Designing a minibinder against Microbulbifer curlin

Consider a phenylalanine on a beta strand of our target, curlin from Microbulbifer. It offers a partner both a backbone to hydrogen-bond with and a broad aromatic ring to lean against, and our 65-residue starting minibinder uses both.

Target sequence: MTAIRAAIYYLILMLMPISGAWAGDLDGHDELLSGQGALDLLLQRDDSINGQLAEVSQLGDYNVAEVVQTGQYNQVFLLQDGISNEAVIHQSGDYNYAAISQSGAYNQATAVQNGIDNIALINQVGNGNSANIVQNGDGLFGFVAQFGDNHAVQVVQYD

Starting binder: MKLELPKEDFGESDQEIRENAMMYAMRLLSDPNYEDASVSIEIQPDEDVIIEIESEDLEEEEEEN

Here is the predicted structure of the unmutated complex.
């Protein structure tokens, strides 16, 4: 666990085939949406970025994403893999990090961050799941993981 | 099930606390039959780590240790 910073760099390199490369013997791909997959969302944050960043990958059909960033040094990572998934990320302030991963169909995720140094992570696996994280403050951390169908979770944080 | 645990149980730095809290929560759901569950984690400055788990399989066997 103390080697997690080094693992961030290697995990980014391991995720480069996400652009559609197929390797039929990559058993680790099925684990991206498990406990280790959830940790990968946190580890995607790049503290060396000089400016704002939004990385959005959409695989499959009818996935919808909205990303709005206001302020400085905010970072977004969004992965949608499946059908009719919807993600909304609104960041206002500085140094906020939001990461959403949706795998399946008809999942809805919203992350709204207002302040400084907030982290919001949403991992949805299955169908019809709904997650909403709202952060109003500084140094807040929120995480939601949903497995299966029709789960709904809302996290509202303020300091 | 809702757990409120001291930050010190998860580590010394903010990053260690976040990572270990996430791994702890996911290990609680490591039963192969947890295909239908949700978990949330809330961490705020100067407050306990809050972990909330909802699953059909967990509601009857909720235990505090």
């Amino acid at each position: 666990m103390t080697a997690i910073r080094a693992a961030i760099y290697y995990l980014i390199l391991m995720l480069m085939p996400i652009s559609g490369a197929w390797a039929g013997d990559l058993d680790g791909h099925d684990e991206l949406l498990s406990g280790q997959g959830a940790l990968d969302l946190l580890l995607q944050r790049d503290d060396s970025i000089n400016g704002q960043l939004a990385e959005v990958s959409q695989l499959g059909d009818y996935n919808v994403a909205e990303v709005v960033q206001t302020g400085q040094y905010n970072q977004v990572f969004l992965l949608q893999d499946g059908i009719s998934n919807e993600a909304v990320i609104h960041q206002s302030g500085d140094y906020n990090y939001a990461a959403i991963s949706q795998s399946g169909a008809y999942n809805q995720a919203t992350a709204v961050q207002n302040g400084i140094d907030n982290i919001a992570l949403i991992n949805q696996v299955g169908n019809g799941n709904s997650a909403n994280i709202v952060q109003n403050g500084d140094g807040l951390f929120g995480f939601v993981a949903q497995f299966g169908d029709n789960h709904a979770v809302q996290v509202v944080q303020y300091d | 099930m809702k757990l409120e645990l001291p930050k010190e149980d998860f580590g010394e730095s903010d990053q260690e606390i976040r990572e270990n809290a996430m791994m702890y929560a996911m290990r609680l759901l490591s039963d192969p039959n947890y295909e239908d569950a949700s978990v949330s984690i809330e961490i705020q400055p100067d407050e306990d780590v809050i972990i909330e788990i909802e699953s059909e399989d967990l509601e009857e066997e909720e235990e505090e240790n």

That residue is the target's Phe143, with Phe141 and Phe147 on either side. The binder's second strand pairs with this stretch, backbone to backbone, while its first helix lies across the rings and reaches a target helix bearing Gly35, Ala38, Leu39 and Leu42. Every structure and outcome here comes from computational prediction, and no binding was measured. We compare each mutant with its parent, the best design up to that point.

How would you describe the impact of V39I+S40A on binding? Negligible, the prediction says, so the parent stays. The binder's Ile39 keeps the backbone hydrogen bond to target Ala145 but loses valine's snug fit there, and binder Ser38 eases away from target Gln146. Ala40, like the serine before it, only grazes target Phe143, Val144, Val153 and Val155. With the strand pairing intact, these small changes appear to be tolerated.

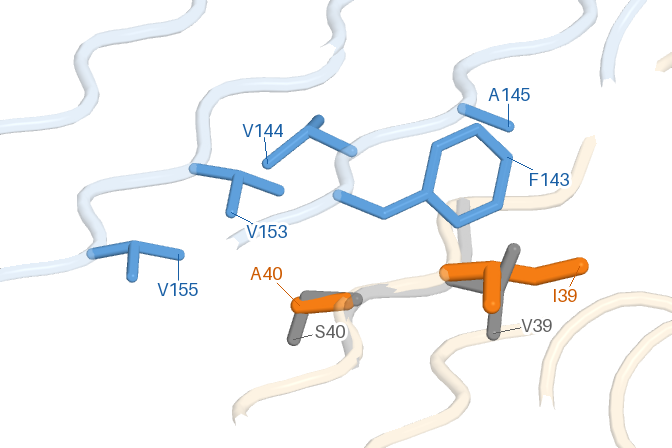
V39I+S40A near target Phe143, Ala145, Val153 and Val155, with old side chains in gray, new ones in orange and target residues in blue. Throughout, dashed lines are the polar contacts of just the one model drawn; a bond that most other predictions lack is treated as absent in the text.

Does R18V+A37Q render the binder less effective at binding the target? Yes, far less effective, by prediction. The binder's Arg18 rests against target Ile119 and Phe141, whereas valine reaches only Phe141. Binder Gln37 preserves the backbone bonds to target Phe147 and His151, but the binder shifts and its Met22 loses target Ala38 and Leu42. Removing a positive charge near target Arg45 evidently does not compensate, nor does a new backbone bond between binder Asp36 and target His151. Either mutation could be responsible.

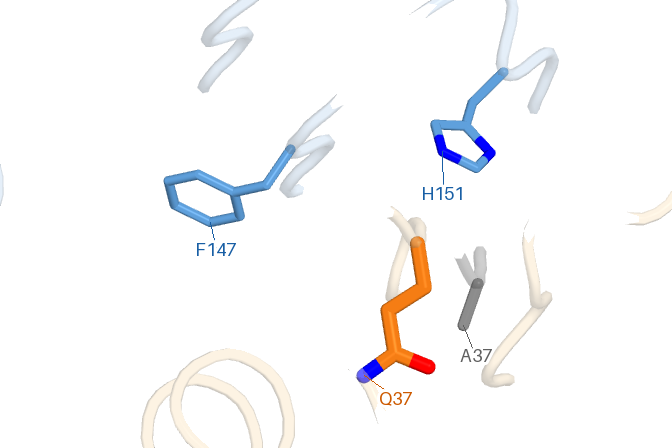
A37Q beside target Phe147 and His151.

Does Q15L+A37N reduce the binder's affinity for the target? Yes, predicted affinity falls sharply. On the binder's helix, Gln15 brushes target Leu42 and Leu43, and leucine finds no lasting contact in its place. On the strand, Asn37 retains alanine's backbone bond to target Phe147 but drops the one to His151. These modest changes do not readily explain so large a fall.

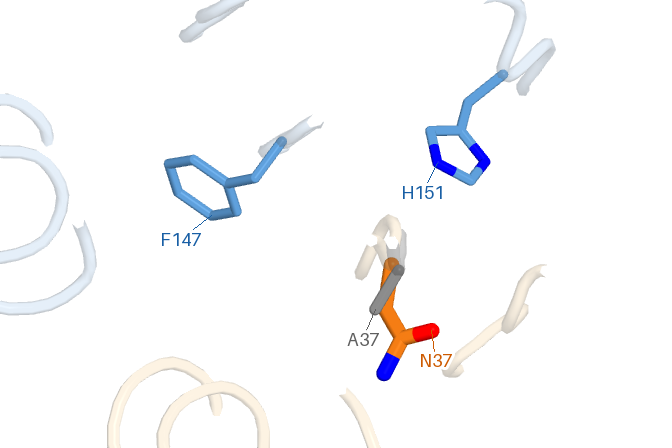
A37N beside target Phe147 and His151.

Is the S38N+S40E mutant worse at binding the target than the parent? Yes, it is predicted to be worse. Where binder Ser38 simply touches target Gln146 and His151, asparagine hydrogen-bonds to them, and Glu40 presses on target Val153 and Val155, which serine only skims. Meanwhile binder Val39 loses its packing against target Ala145. Burying a carboxylate against hydrophobic valines may cost more than the new contacts repay, though the pair cannot isolate that effect.

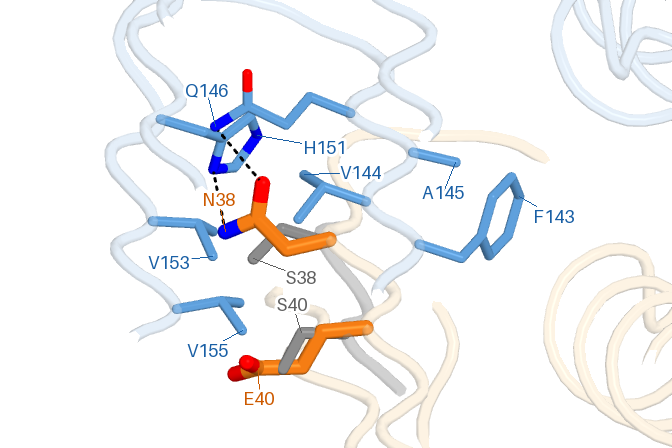
S38N+S40E with target Gln146, His151, Val153 and Val155.

Does M26V weaken or strengthen binding to the target? It weakens it, in the model. From the binder's helix, Met26 spans target Gly35, Phe143 and Phe147, and valine falls short of Phe147. This is a lone mutation, so we can assign the loss to it. Valine's shorter reach is a plausible reason, as is its branching next to the backbone, which suits helices poorly.

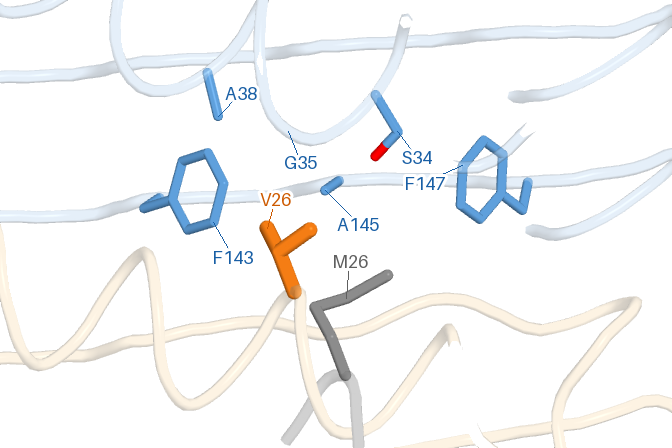
M26V among target Gly35, Phe143 and Phe147.

Suppose M22Q+A37F were present. Would this design become a poorer binder? Yes, we expect a poorer one. The binder's Met22 nestles among target Ala38, Leu42, Leu121, Phe141 and Phe143, while glutamine makes only glancing contact, probably because a polar amide is ill suited to this oily hollow. Binder Phe37 adds packing against target Phe147, but binder Met26 loses that ring and Ser38 loses target Gln146. The starting design remains the parent.

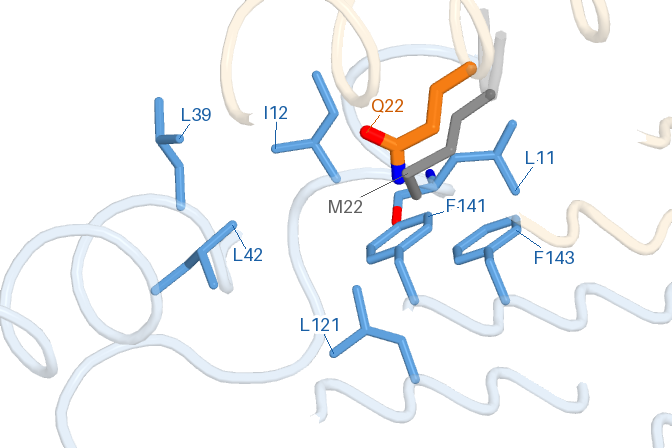
M22Q with target Leu42, Leu121, Phe141 and Phe143.

What impact would you expect M26L to have on binding? A negligible one, as computed, and it is not carried forward. The binder's Leu26 holds on to target Phe147 while giving up Gly35 and Phe143. Compare valine, which does the reverse and fares worse. Leucine's extra length, or its greater ease in a helix, may let it stand in for methionine.

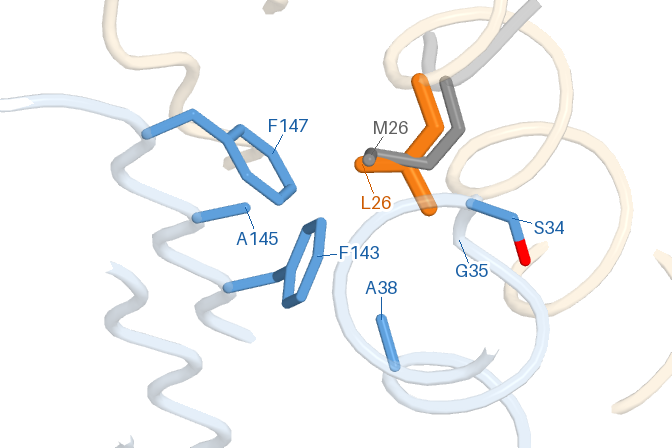
M26L among target Gly35, Phe143 and Phe147.

Does E19L make the binder less effective? No, it is modelled as about equally effective, and the parent stands. Glu19, on the binder's helix, lies against target Leu39. Leucine might seem the natural partner, yet it hardly reaches that residue. The binder shifts and its Met26 picks up target Ile8, with no net gain.

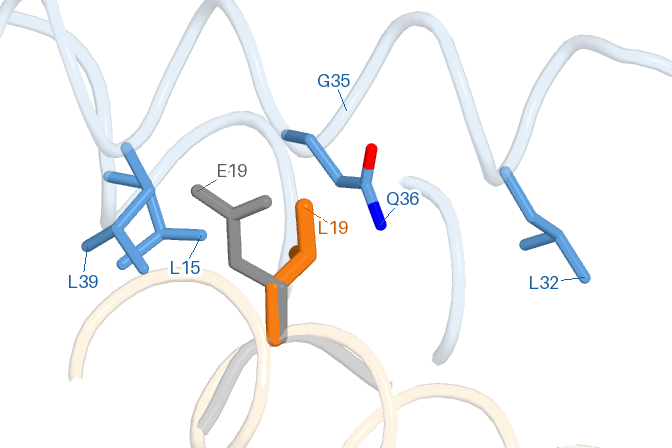
E19L near target Gly35, Gln36 and Leu39, with the old binder laid onto the new pose.

Does A37L+S38Y reduce affinity for the target? Yes, predicted affinity drops a long way. In the parent, binder Ala37 makes backbone bonds to target Phe147 and His151, and Ser38 fits against target Gln146 and His151. The mutant cannot be placed reliably on the target, so we have no new contacts to read. Bulky side chains may crowd this end of the paired strands.

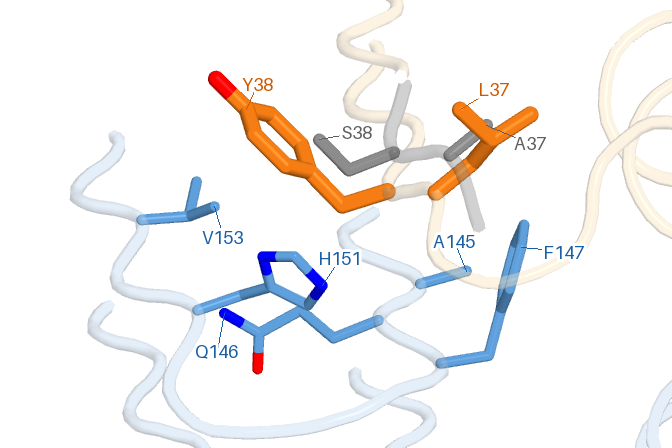
A37L+S38Y with target Gln146, Phe147 and His151.

Is R18Q+I43F worse at binding than the parent? Yes, it is computed to be much worse. The parent's Arg18 touches target Ile119 and Phe141, and its Ile43 both pairs with the backbone of Phe141 and leans on that residue. Again no trustworthy arrangement emerges. Perhaps a new ring does not fit beside target Phe141, but we cannot separate that from the loss of arginine.

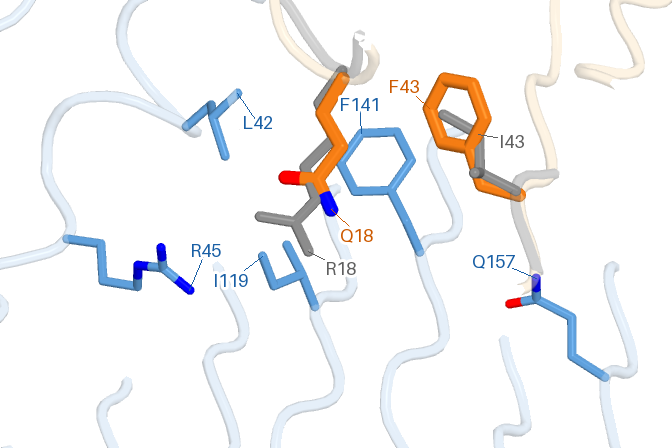
R18Q+I43F laid onto the earlier design's pose, near target Arg45, Ile119 and Phe141.

Does I41V+Q44V weaken or strengthen binding? It strengthens predicted binding, and this mutant becomes the parent. The binder's Val41 does what isoleucine did, touching target Phe141 and Phe143 and pairing with the latter's backbone. In the following loop, Val44 keeps glutamine's contact with target Leu140 and adds Gln157. The gain comes although binder Asp36 loses its hydrogen bond to target His151. Valine favors extended backbones and may steady the strand and its exit, but the credit belongs to the pair.

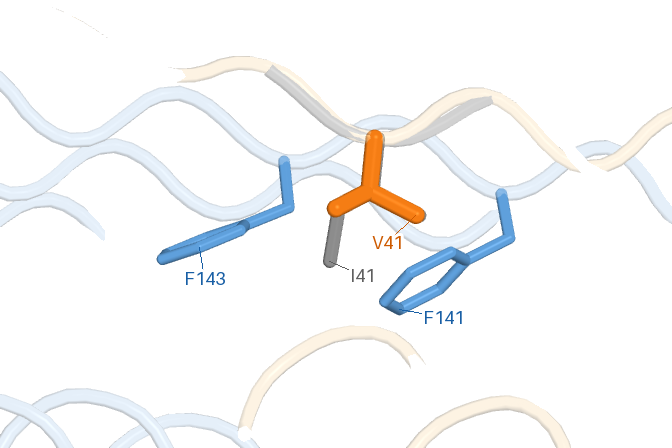
I41V against target Phe141 and Phe143.

Suppose we add M22I+A37G. Would the design become a poorer binder? No, a better one by prediction, and both mutations pass into the parent. The binder's Ile22 keeps target Leu42, Phe141 and Phe143, trading methionine's contacts with Leu39 and Leu121 for Ala38. Unlike glutamine, it keeps the hollow hydrophobic. Binder Met26 also gains target Ala38. Binder Gly37 holds the backbone bond to target Phe147, although both it and Ser38 lose contact with target His151. Every mutant with a larger residue at binder position 37 has fared worse, suggesting that small is preferred, but that position never changes alone.

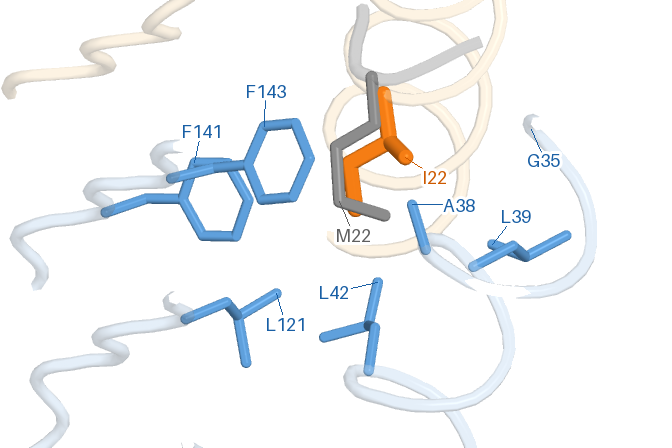
M22I among target Ala38, Leu42, Phe141 and Phe143.

How would you describe the effect of E64A on binding? Most likely negligible, going by the model, so the parent is unchanged. Position 64 lies in the binder's second helix, where neither glutamate nor alanine stays in touch with the target. Removing a charge there leaves little for the interface to respond to.

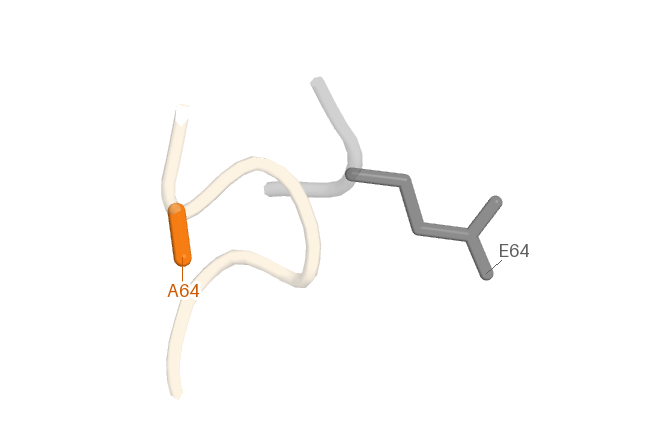
E64A with the old binder laid onto the new pose and no target residue near enough to draw.

Does D36G render the binder less effective? No, it is predicted to be more effective, and it becomes the parent. At the start of the binder's pairing strand, Asp36 sits against target Gly148, whereas glycine only skims Phe147, Gly148 and His151. Binder Ser38 exchanges its packing against target Gln146 for a hydrogen bond. Binder Met26 loses target Phe147, so that contact is apparently dispensable here. Glycine's flexibility, or the removal of a charge, may let the neighboring strand settle better.

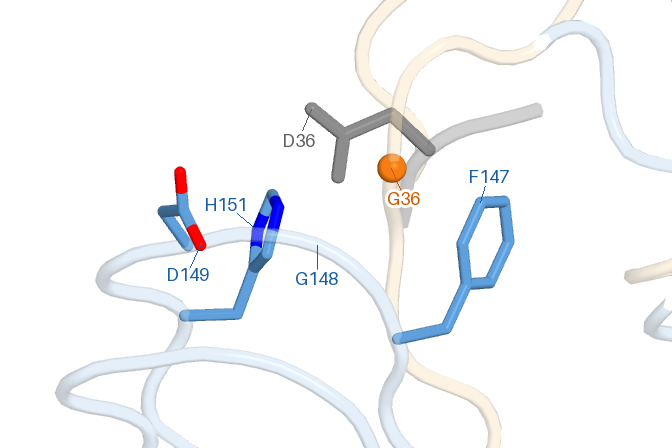
D36G near target Phe147, Gly148, Asp149 and His151.

Does R18H+M23R lower the binder's affinity? No, computed affinity seems steady, and we keep the parent. The binder's His18 retains target Phe141 and avoids arginine's like-charge approach to target Arg45, but gives up Ile119. Binder Met23 lies against target Gly35 and Leu39, while arginine merely brushes Leu39, and binder Met26 gains target Leu32. These changes may cancel, or each may matter little.

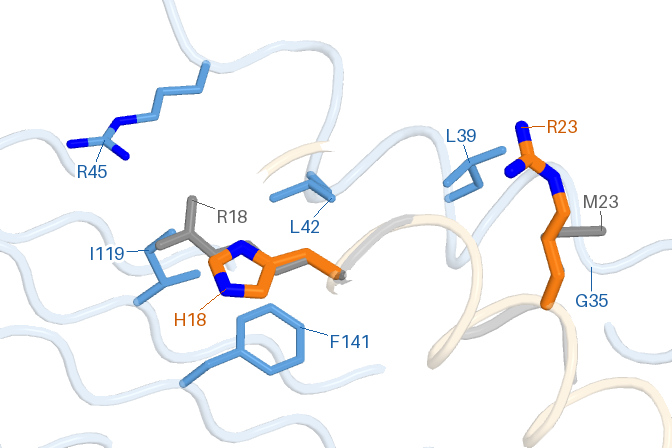
R18H+M23R with target Gly35, Leu39, Arg45, Ile119 and Phe141.

Is the M23A+E42T mutant worse at binding than the parent? No, it is roughly equivalent in the prediction, and it is not adopted. Alanine at binder position 23 gives up methionine's contacts with target Gly35 and Leu39, which suggests that they contribute little. On the binder's strand, Thr42 meets target Val155 and Gln157 just as glutamate does, so a negative charge seems unnecessary there.

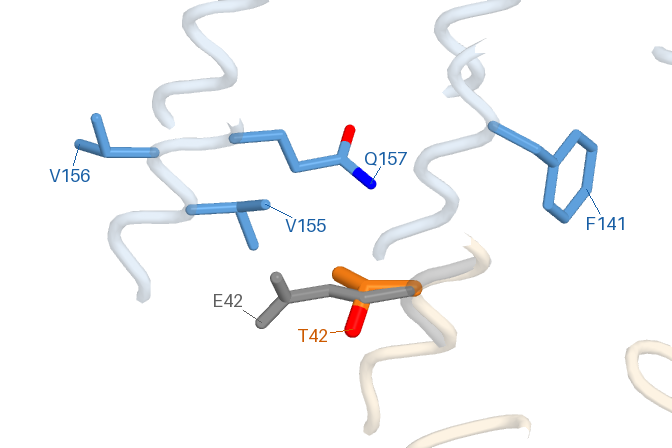
E42T beside target Val155 and Gln157.

The best design overall carries M22I+D36G+A37G+I41V+Q44V. It is predicted to bind far better than the starting design, and its interface is modelled with confidence.

Final binder: MKLELPKEDFGESDQEIRENAIMYAMRLLSDPNYEGGSVSVEIVPDEDVIIEIESEDLEEEEEEN

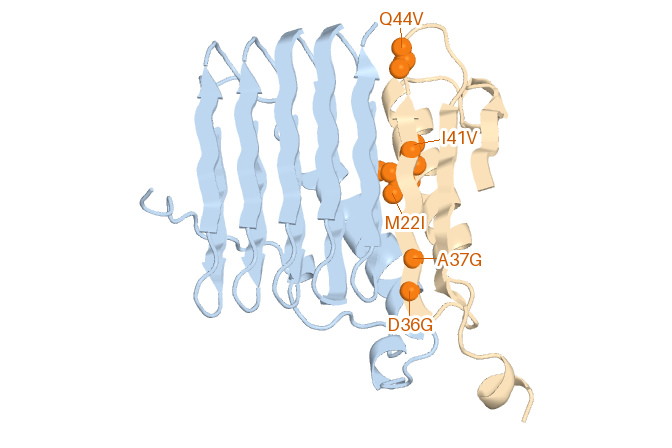
The whole final complex, with the target in pale blue, the binder in pale orange and side chains that differ from the start as orange spheres.

So what does this target want from a binder? The predictions favor a strand whose positions 37, 39, 41 and 43 pair with the backbones of target Phe147, Ala145, Phe143 and Phe141. They favor valine or isoleucine at binder positions 39 and 41, isoleucine at 43, and valine at 44, introduced together with Val41. The strand does best with a small, flexible beginning: glycine at 36, the only gain traced to a single mutation, then glycine at 37 and serine at 38.

On the binder's helix, the predictions favor hydrophobic cover for the target's rings, with isoleucine or methionine at 22 and methionine or leucine at 26. Arginine or histidine serves at binder position 18, beside target Phe141, while binder positions 19, 23, 42 and 64 tolerate the changes tried. The predictions argue directly against valine at binder position 26. With the caution due to paired mutations, they also argue against larger side chains at 37 and 38, a polar residue at 22, glutamate at 40, an aromatic ring at 43, and valine or glutamine at 18.